Biochemist: An exposed phenylalanine sits on a loop at this site, beside a strand carrying tyrosines and an arginine. The target is a DUF4143 domain-containing protein from Thermobacillus composti, possibly just one domain of it.

Its sequence is: MLECLFDAEPDFPVVLNALRQLRVHALVEERVLHEKIKDVLRANNIGYRYEYALGPRNRVDFLTFGGTAIECKKKKPNERSVIQQLERYASFADVRSIVLVIERYHVLPPNIGGKPCASIGLNRLWGFGGVI

The starting 64-residue minibinder is: QQLEAIAKNMRRLFKAFQKALRNFRRTQKKNPKEAKRILDELKDLFQQFMSVLRQYLRARRQQQ

Modelled complex:
């Protein structure tokens, strides 16, 4: 059975724009980061499920009603492991797009599993060099 | 219009809350740890609903 997300329009650009409004220290604790993400999503009228179970043993930090999965990583990840994780998320019908929010910017392929993908580096949100 | 878009978002949140509540009731005795996670989700969905409700009431007032 499809969740209430099914009748909402895809929201990848809207979610990206909202997440770029984040203003948190790059060393922020993960729980604080999650609360700040909730704040920007709410301020932009983006409904979501928090710590959403996509399936057995596959829980994503956020899934917006428009189908954007948001995964947070604080430390530099093993690139292969992150790609495999995001590929697993992309395999679920509820996921239309993926955003990785990470302490230091990390380049992702623009598409994973046929679905749009992007990263947001917390270290680039403070305007340290015209990236934002 | 703006009021209609906000109302649709409220309906989506309400439906998500109802489904999470049914899941909580079904899970509560079988898996207390998972039920606690679902309760946290219910709290978050409620906060989202209240936020959107405040937006709706504000937008309705501004449309006078």
């Amino acid at each position: 059975m499809l969740e209430c997300l099914f009748d909402a329009e895809p929201d990848f650009p809207v979610v990206l724009n909202a997440l770029r409004q984040l203003r948190v220290h790059a060393l922020v604790e993960e729980r604080v980061l999650h609360e700040k993400i909730k704040d920007v999503l709410r301020a932009n009228n983006i409904g979501y499920r928090y710590e959403y179970a996509l399936g057995p043993r596959n829980r994503v930090d956020f899934l917006t009603f428009g189908g954007t999965a948001i995964e947070c990583k604080k430390k530099k990840p093993n690139e292969r492991s992150v790609i495999q994780q995001l590929e697993r998320y992309a395999s679920f019908a509820d996921v239309r797009s993926i955003v990785l929010v990470i302490e230091r910017y990390h380049v992702l392929p623009p598409n994973i599993g046929g679905k749009p993908c992007a990263s947001i580096g917390l270290n680039r949100l403070w305007g340290f060099g015209g990236v934002i | 219009q703006q009021l209609e878009a906000i109302a649709k978002n409220m309906r989506r949140l309400f439906k998500a809350f109802q489904k999470a509540l049914r899941n909580f009731r079904r899970t509560q005795k079988k898996n207390p740890k998972e039920a606690k996670r679902i309760l946290d989700e219910l709290k978050d969905l409620f906060q989202q609903f209240m936020s959107v409700l405040r937006q709706y009431l504000r937008a309705r007032r501004q449309q006078q």

How do they meet?

Structural biologist: All the structures and changes in binding here come from computation, not experiment. The binder's first helix covers that phenylalanine, F65, with R12, L13 and A16. Its second helix sets E34, E41 and D44 against the target's R59, R49, and K38 and R42, respectively. Each candidate is compared with the template, the best design so far.

Biochemist: What does the replacement I6L do?

Structural biologist: It outperforms the start in silico and becomes the template. In the first helix, I6 has no steady target contact, whereas leucine rests against the target's N45. Moving the branch away from the backbone may improve its reach.

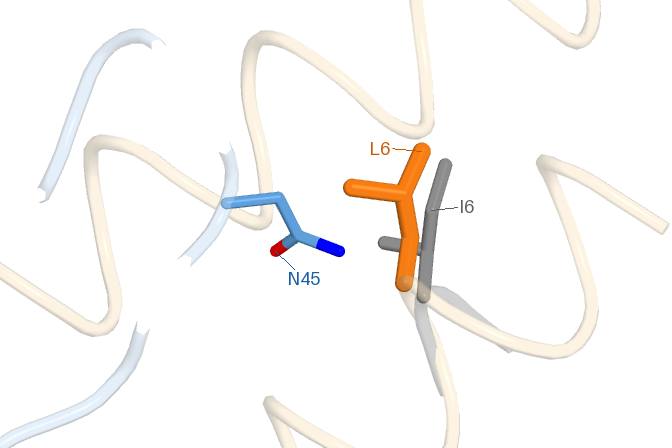
I6L beside the target's N45, with the old side chain gray, the new one orange and target residues blue. These views use one predicted model apiece and draw its polar contacts as dashes; the text counts only contacts that most of the models share.

Biochemist: And K19Q, further along that helix?

Structural biologist: A large predicted gain, and it is carried forward. Lysine has no lasting partner, but glutamine hydrogen-bonds to the target's R49. A neutral amide plausibly suits an arginine neighbor better than another positive charge does.

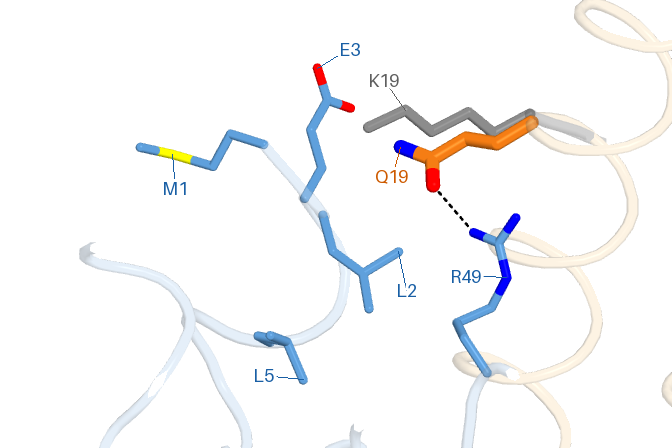
K19Q with the target's M1, L2, E3, L5 and R49.

Biochemist: What about N9Y+R12V+L45W?

Structural biologist: That candidate underperforms badly in silico, with no reliable binding pose. In the template, N9 hydrogen-bonds to the target's N45, R12 pairs with D7 and lies over C4, A8 and F65, and L45 grazes Y48 and R49. Valine cannot reproduce arginine's reach or charge, but either new aromatic could also be responsible.

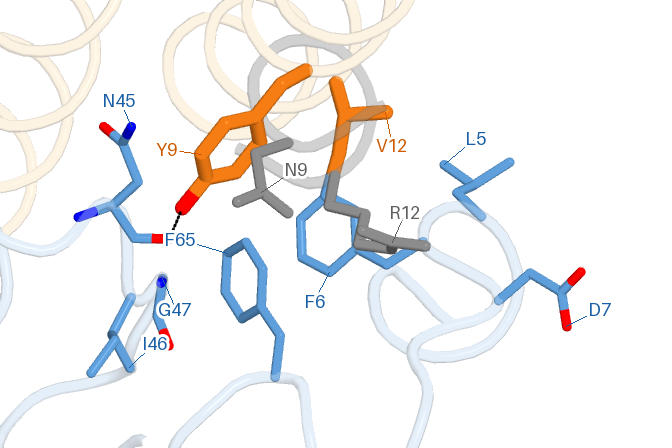
R12V and N9Y near target residues including D7, N45 and F65.

Biochemist: How does Q48N fare in the second helix?

Structural biologist: It gives a predicted loss. Glutamine lies against the target's Y48 and hydrogen-bonds to its backbone. The shorter asparagine touches and hydrogen-bonds to both Y48 and R42, but gives up that backbone bond, which may be worth more.

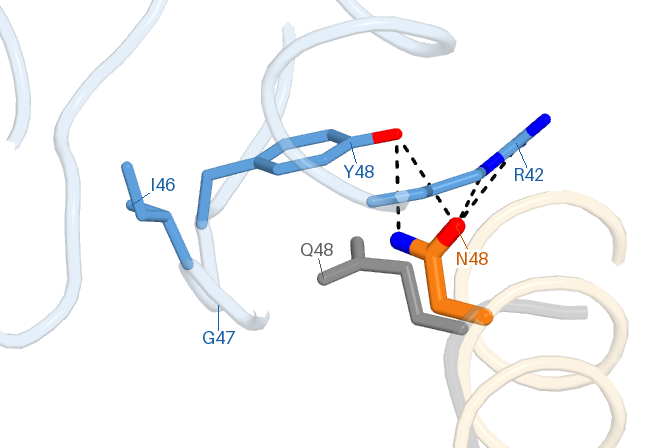
Q48N with the target's R42, I46, G47 and Y48.

Biochemist: And L13Q?

Structural biologist: The predicted loss is large. Both side chains touch the target's F65, but a polar amide is probably a poor substitute for leucine against an aromatic ring. Elsewhere, the binder's Q48 gains contact with R42, while its R37 stops leaning on R59.

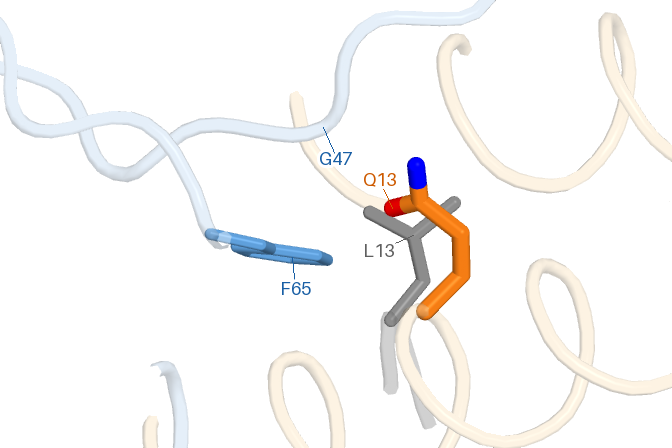
L13Q beside the target's G47 and F65.

Biochemist: What happens with N9L+K15R+N23E?

Structural biologist: It outperforms the template in silico and takes its place. L9 trades hydrogen bonds to the target's N45 for packing against N45 and F65. R15 settles against C4, which lysine only brushes, and E23 forms a salt bridge with R49 where asparagine has no steady partner. The binder's Q19 shifts from R49 to E3, and its R12 adds a bond to the C4 backbone. The credit cannot be divided among the three.

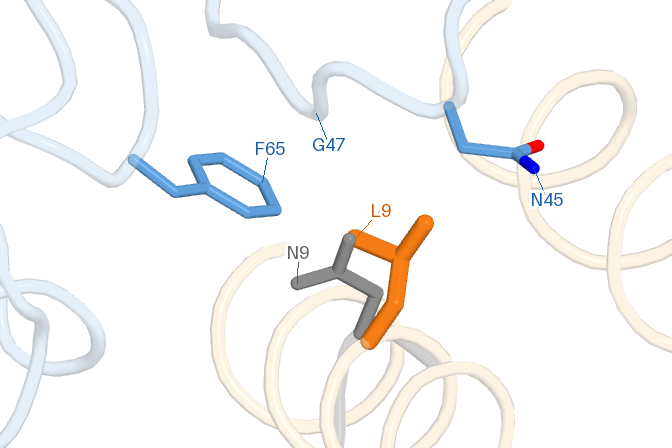
N9L with the target's N45, G47 and F65.

Biochemist: Where does R25Q+E41D+Q55K land?

Structural biologist: Level with the template in silico, so it is not adopted. Position 25 stays off the interface. D41 preserves glutamate's salt bridge to the target's R49 and its bond to the Y50 backbone. K55 keeps a hydrogen bond to N45 and adds one to the R42 backbone, and the binder's D44 picks up K38, all without net benefit.

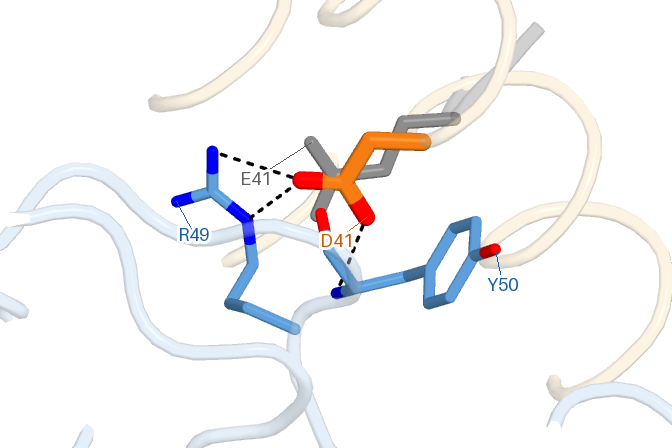
E41D against the target's R49 and Y50.

Biochemist: Does D40N change anything?

Structural biologist: The prediction is essentially unchanged, and the template stays. Neither side chain at this second-helix position steadily touches the target, so the charge seems dispensable.

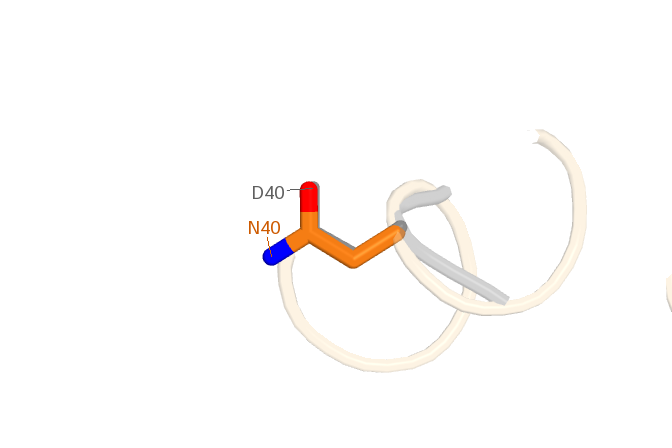
D40N, with no target residue close enough to draw.

Biochemist: And Q47E?

Structural biologist: It ties in silico and is left aside. A hydrogen bond to the target's R42 becomes a salt bridge. The binder's D44 already pairs with that arginine, so a second acid may add little.

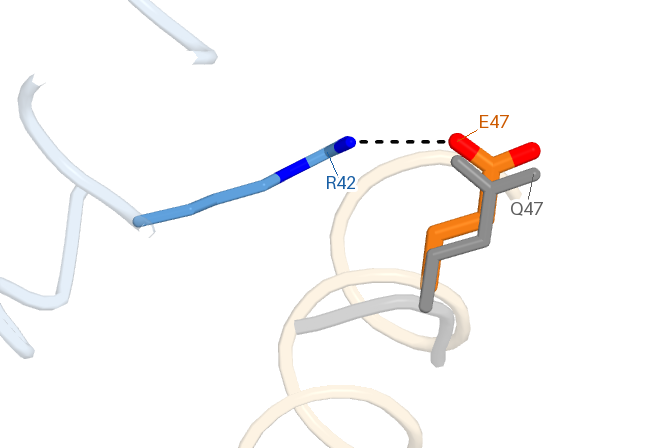
Q47E beside the target's R42.

Biochemist: What comes of L13Q+R22Y+E41D?

Structural biologist: A predicted loss. Q13 again puts an amide against the target's F65, Y22 forfeits arginine's salt bridge to E3, and D41 keeps its polar bonds but loses its packing on R49 and Y50. The binder's R12 and Q19 also lose backbone bonds to C4 and E3. L13Q is a suspect from its earlier showing, though it is not isolated here.

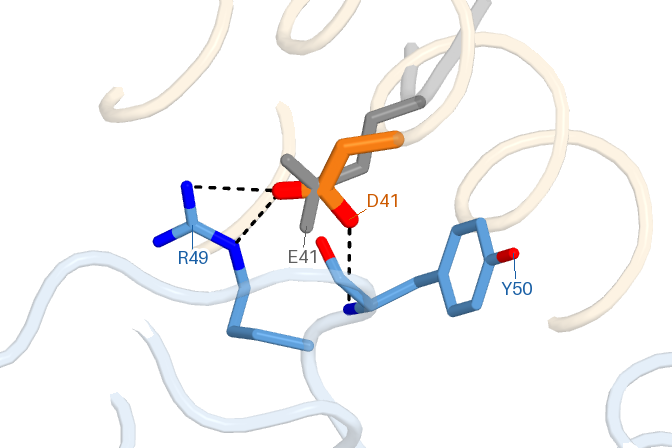
E41D, one of the three replacements, with the target's R49 and Y50.

Biochemist: And E41D alone?

Structural biologist: No real difference is predicted, so E41 stays. Aspartate makes the same contacts with the target's R49 and Y50, and the binder's D44 gains a salt bridge to K38. Either length of acid seems to serve, which points to the other two replacements in the previous candidate.

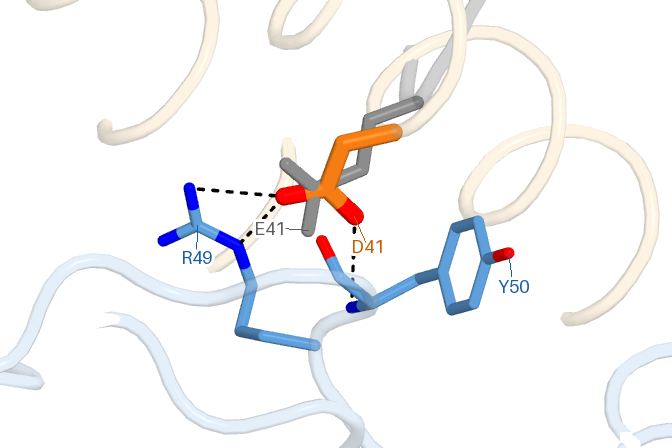
E41D on its own, beside the target's R49 and Y50.

Biochemist: How about E23L+E41Q+D44N?

Structural biologist: It underperforms by a wide margin in silico, and no dependable pose emerges. In the template, E23 and E41 pair with the target's R49, while D44 pairs with R42 and hydrogen-bonds to Y48. Removing all three charges probably leaves this basic surface poorly matched, though their separate shares are unknown.

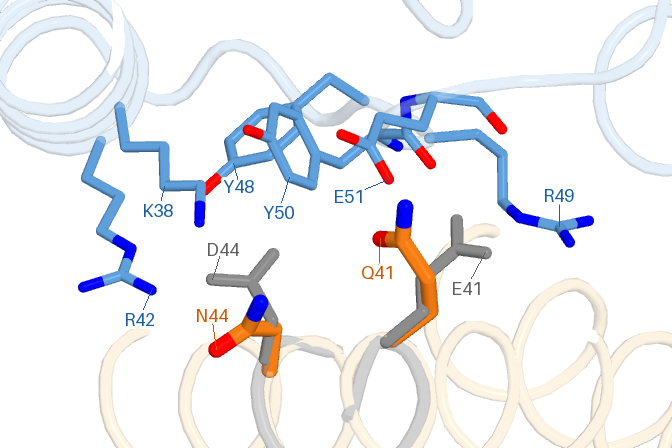
E41Q and D44N, overlaid on the template's pose, near the target's K38, R42, Y48, R49 and Y50.

Biochemist: And E41D+D44E+Q55M?

Structural biologist: A draw in silico, so the template stands. D41 holds its contacts, and the longer E44 bridges the target's K38 as well as R42 and reaches Y50. M55 swaps a hydrogen bond to N45 for packing, while the binder's R12 loses its bond to the C4 backbone. These acids appear to tolerate a change of length.

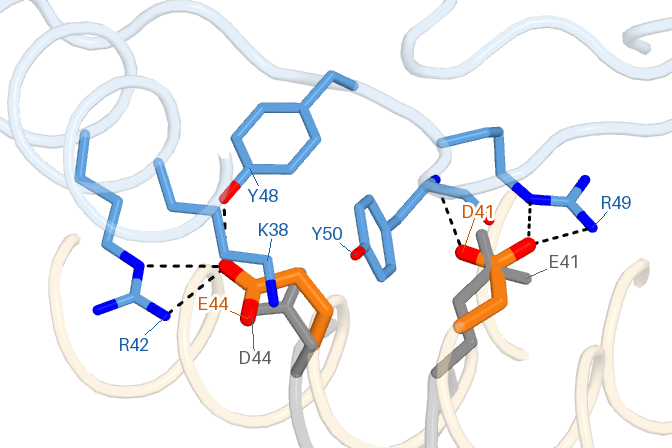
D44E and E41D with the target's K38, R42, Y48, R49 and Y50.

Biochemist: What does R15L+A16W+R37F give?

Structural biologist: A large predicted loss. L15 no longer touches the target's C4, and W16 extends beyond F65 to L5 and R49. F37 lies against E51 and R59 but lacks arginine's bond to the E51 backbone. The binder's D40 ends up near the like-charged E51, and its Q19 lets go of M1 and E3. Tryptophan's bulk may displace the first helix, but that is not tested alone.

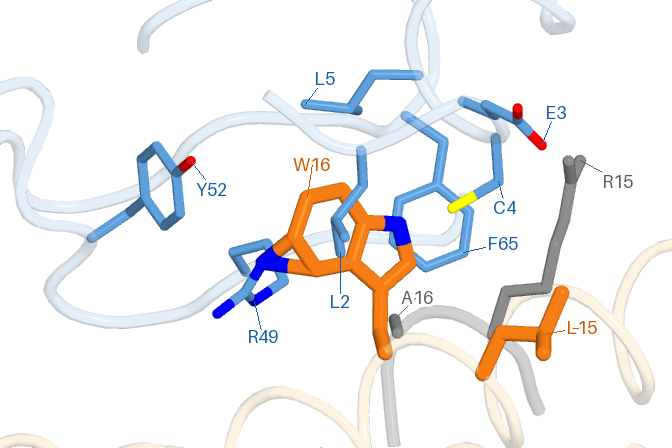
A16W and R15L near target residues including C4, L5, R49 and F65.

Biochemist: And R12T+A20P+R37W?

Structural biologist: This one underperforms heavily in silico. T12 retains only the target's F65, losing C4, D7 and A8. W37 scarcely reaches E51 and R59, and the binder's Q19 again releases M1 and E3. P20, like alanine, only skims R49, but proline could distort the helix. Any of these might contribute.

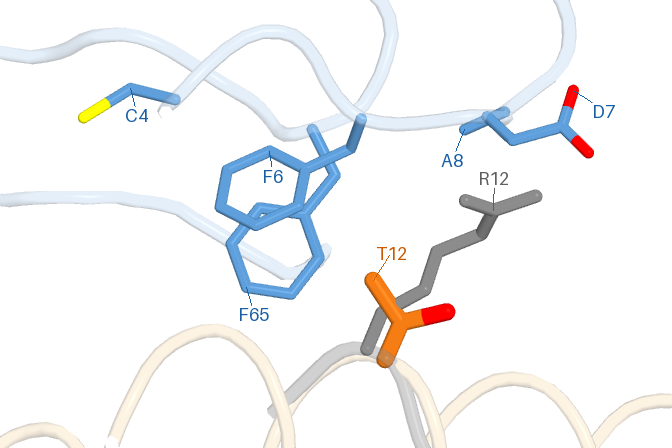
R12T with the target's C4, F6, D7, A8 and F65.

Biochemist: What about A20D?

Structural biologist: The predicted loss is large. Aspartate forms a salt bridge with the target's R49, which alanine hardly touches, and the binder's Q19 bonds to R49 too. However, its R12 loses C4 and its R22 loses E3. The new pairing may come at the cost of how the first helix sits.

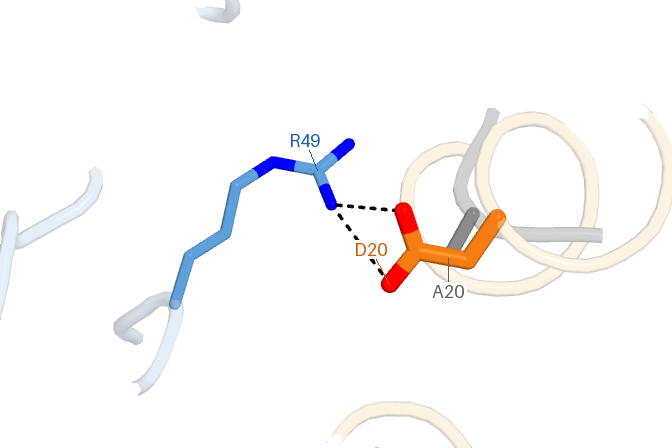
A20D beside the target's R49.

Biochemist: And the opposite charge, A20R?

Structural biologist: It also underperforms in silico, though less severely. Arginine puts a like charge near the target's R49. The binder's R12 gains packing on D7, but A16 leaves F65, and R12 and Q19 lose backbone bonds to C4 and E3. Since both charges do worse, I infer that alanine's small size suits this spot.

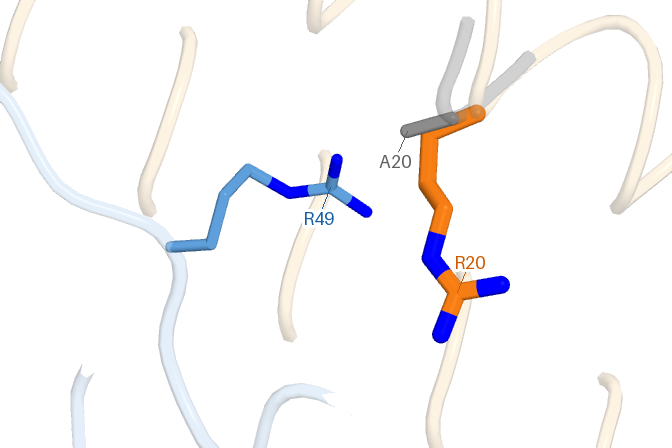
A20R beside the target's R49.

Biochemist: How does L9I+R22Y+L45P do?

Structural biologist: It brings a large predicted loss, with no trustworthy pose. The template's L9 touches the target's N45 and F65, R22 pairs with E3, and L45 rests on R49. Proline could break the second helix, but the lost charge and altered branching cannot be excluded.

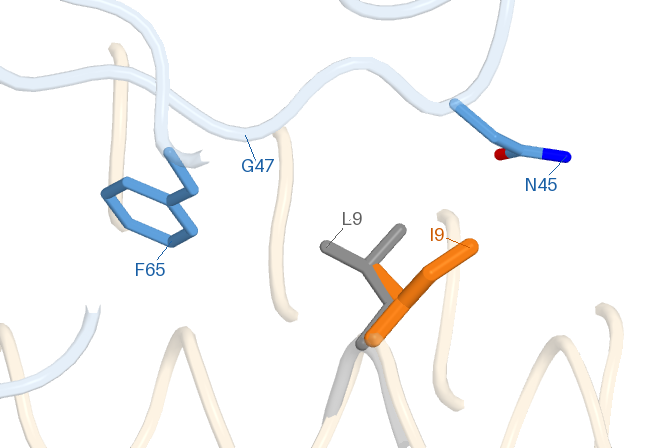
L9I, overlaid on the template's pose, with the target's N45, G47 and F65.

Biochemist: And E34H+E41A+Q48N?

Structural biologist: It underperforms sharply in silico, and the binder cannot be placed with confidence. The replacements remove the acids that pair with the target's R59 and R49, and shorten the glutamine that bonds to the Y48 backbone. Q48N is unfavorable alone on an earlier template, and losing the acids probably compounds that.

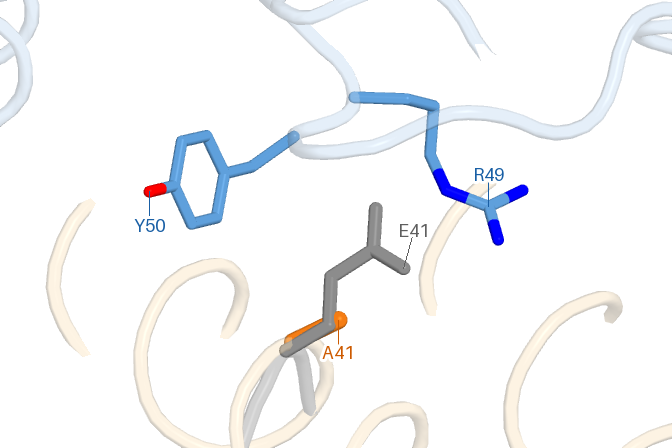
E41A, overlaid on the template's pose, with the target's R49 and Y50.

Biochemist: Which design comes out best overall?

Structural biologist: The one carrying I6L+N9L+K15R+K19Q+N23E, a large predicted gain over the start, with a confidently modelled interface.

Its sequence is: QQLEALAKLMRRLFRAFQQALREFRRTQKKNPKEAKRILDELKDLFQQFMSVLRQYLRARRQQQ

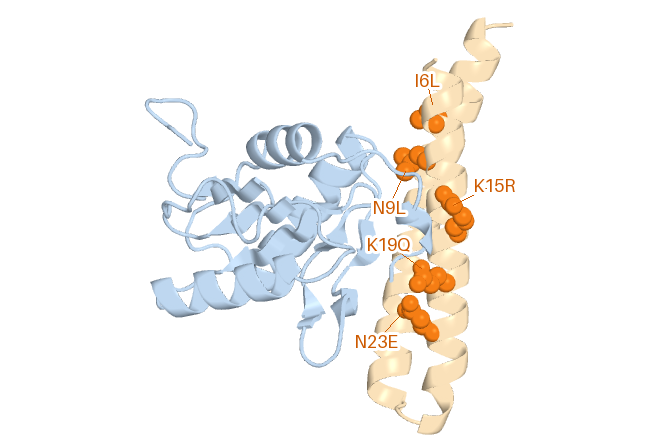
The final complex, with the target pale blue, the binder pale orange and side chains that differ from the start as orange spheres.

Biochemist: So what does this target want from a binder?

Structural biologist: On the first helix, the predictions favor nonpolar cover for the target's F65 from L9, L13 and A16, with the long R12 reaching the C4 and D7 backbone. The binder's Q19 supplies a neutral hydrogen-bonding group, while R15 and R22 meet the target's C4 and E3. Leucine is favored at binder position 6, although it has no steady contact in the final model.

The target's arginines call for acids: E23 and E41 for R49, D44 for R42, and E34 for R59. Aspartate or glutamate appears acceptable at binder positions 41 and 44, whereas position 48 prefers glutamine to asparagine for reaching the Y48 backbone.

The predictions disfavor polar glutamine at binder position 13, either charge in place of A20, and stripping several acids at once. Helix prolines, new bulky aromatics and a shortened position 12 also look risky, though they appear only in combinations.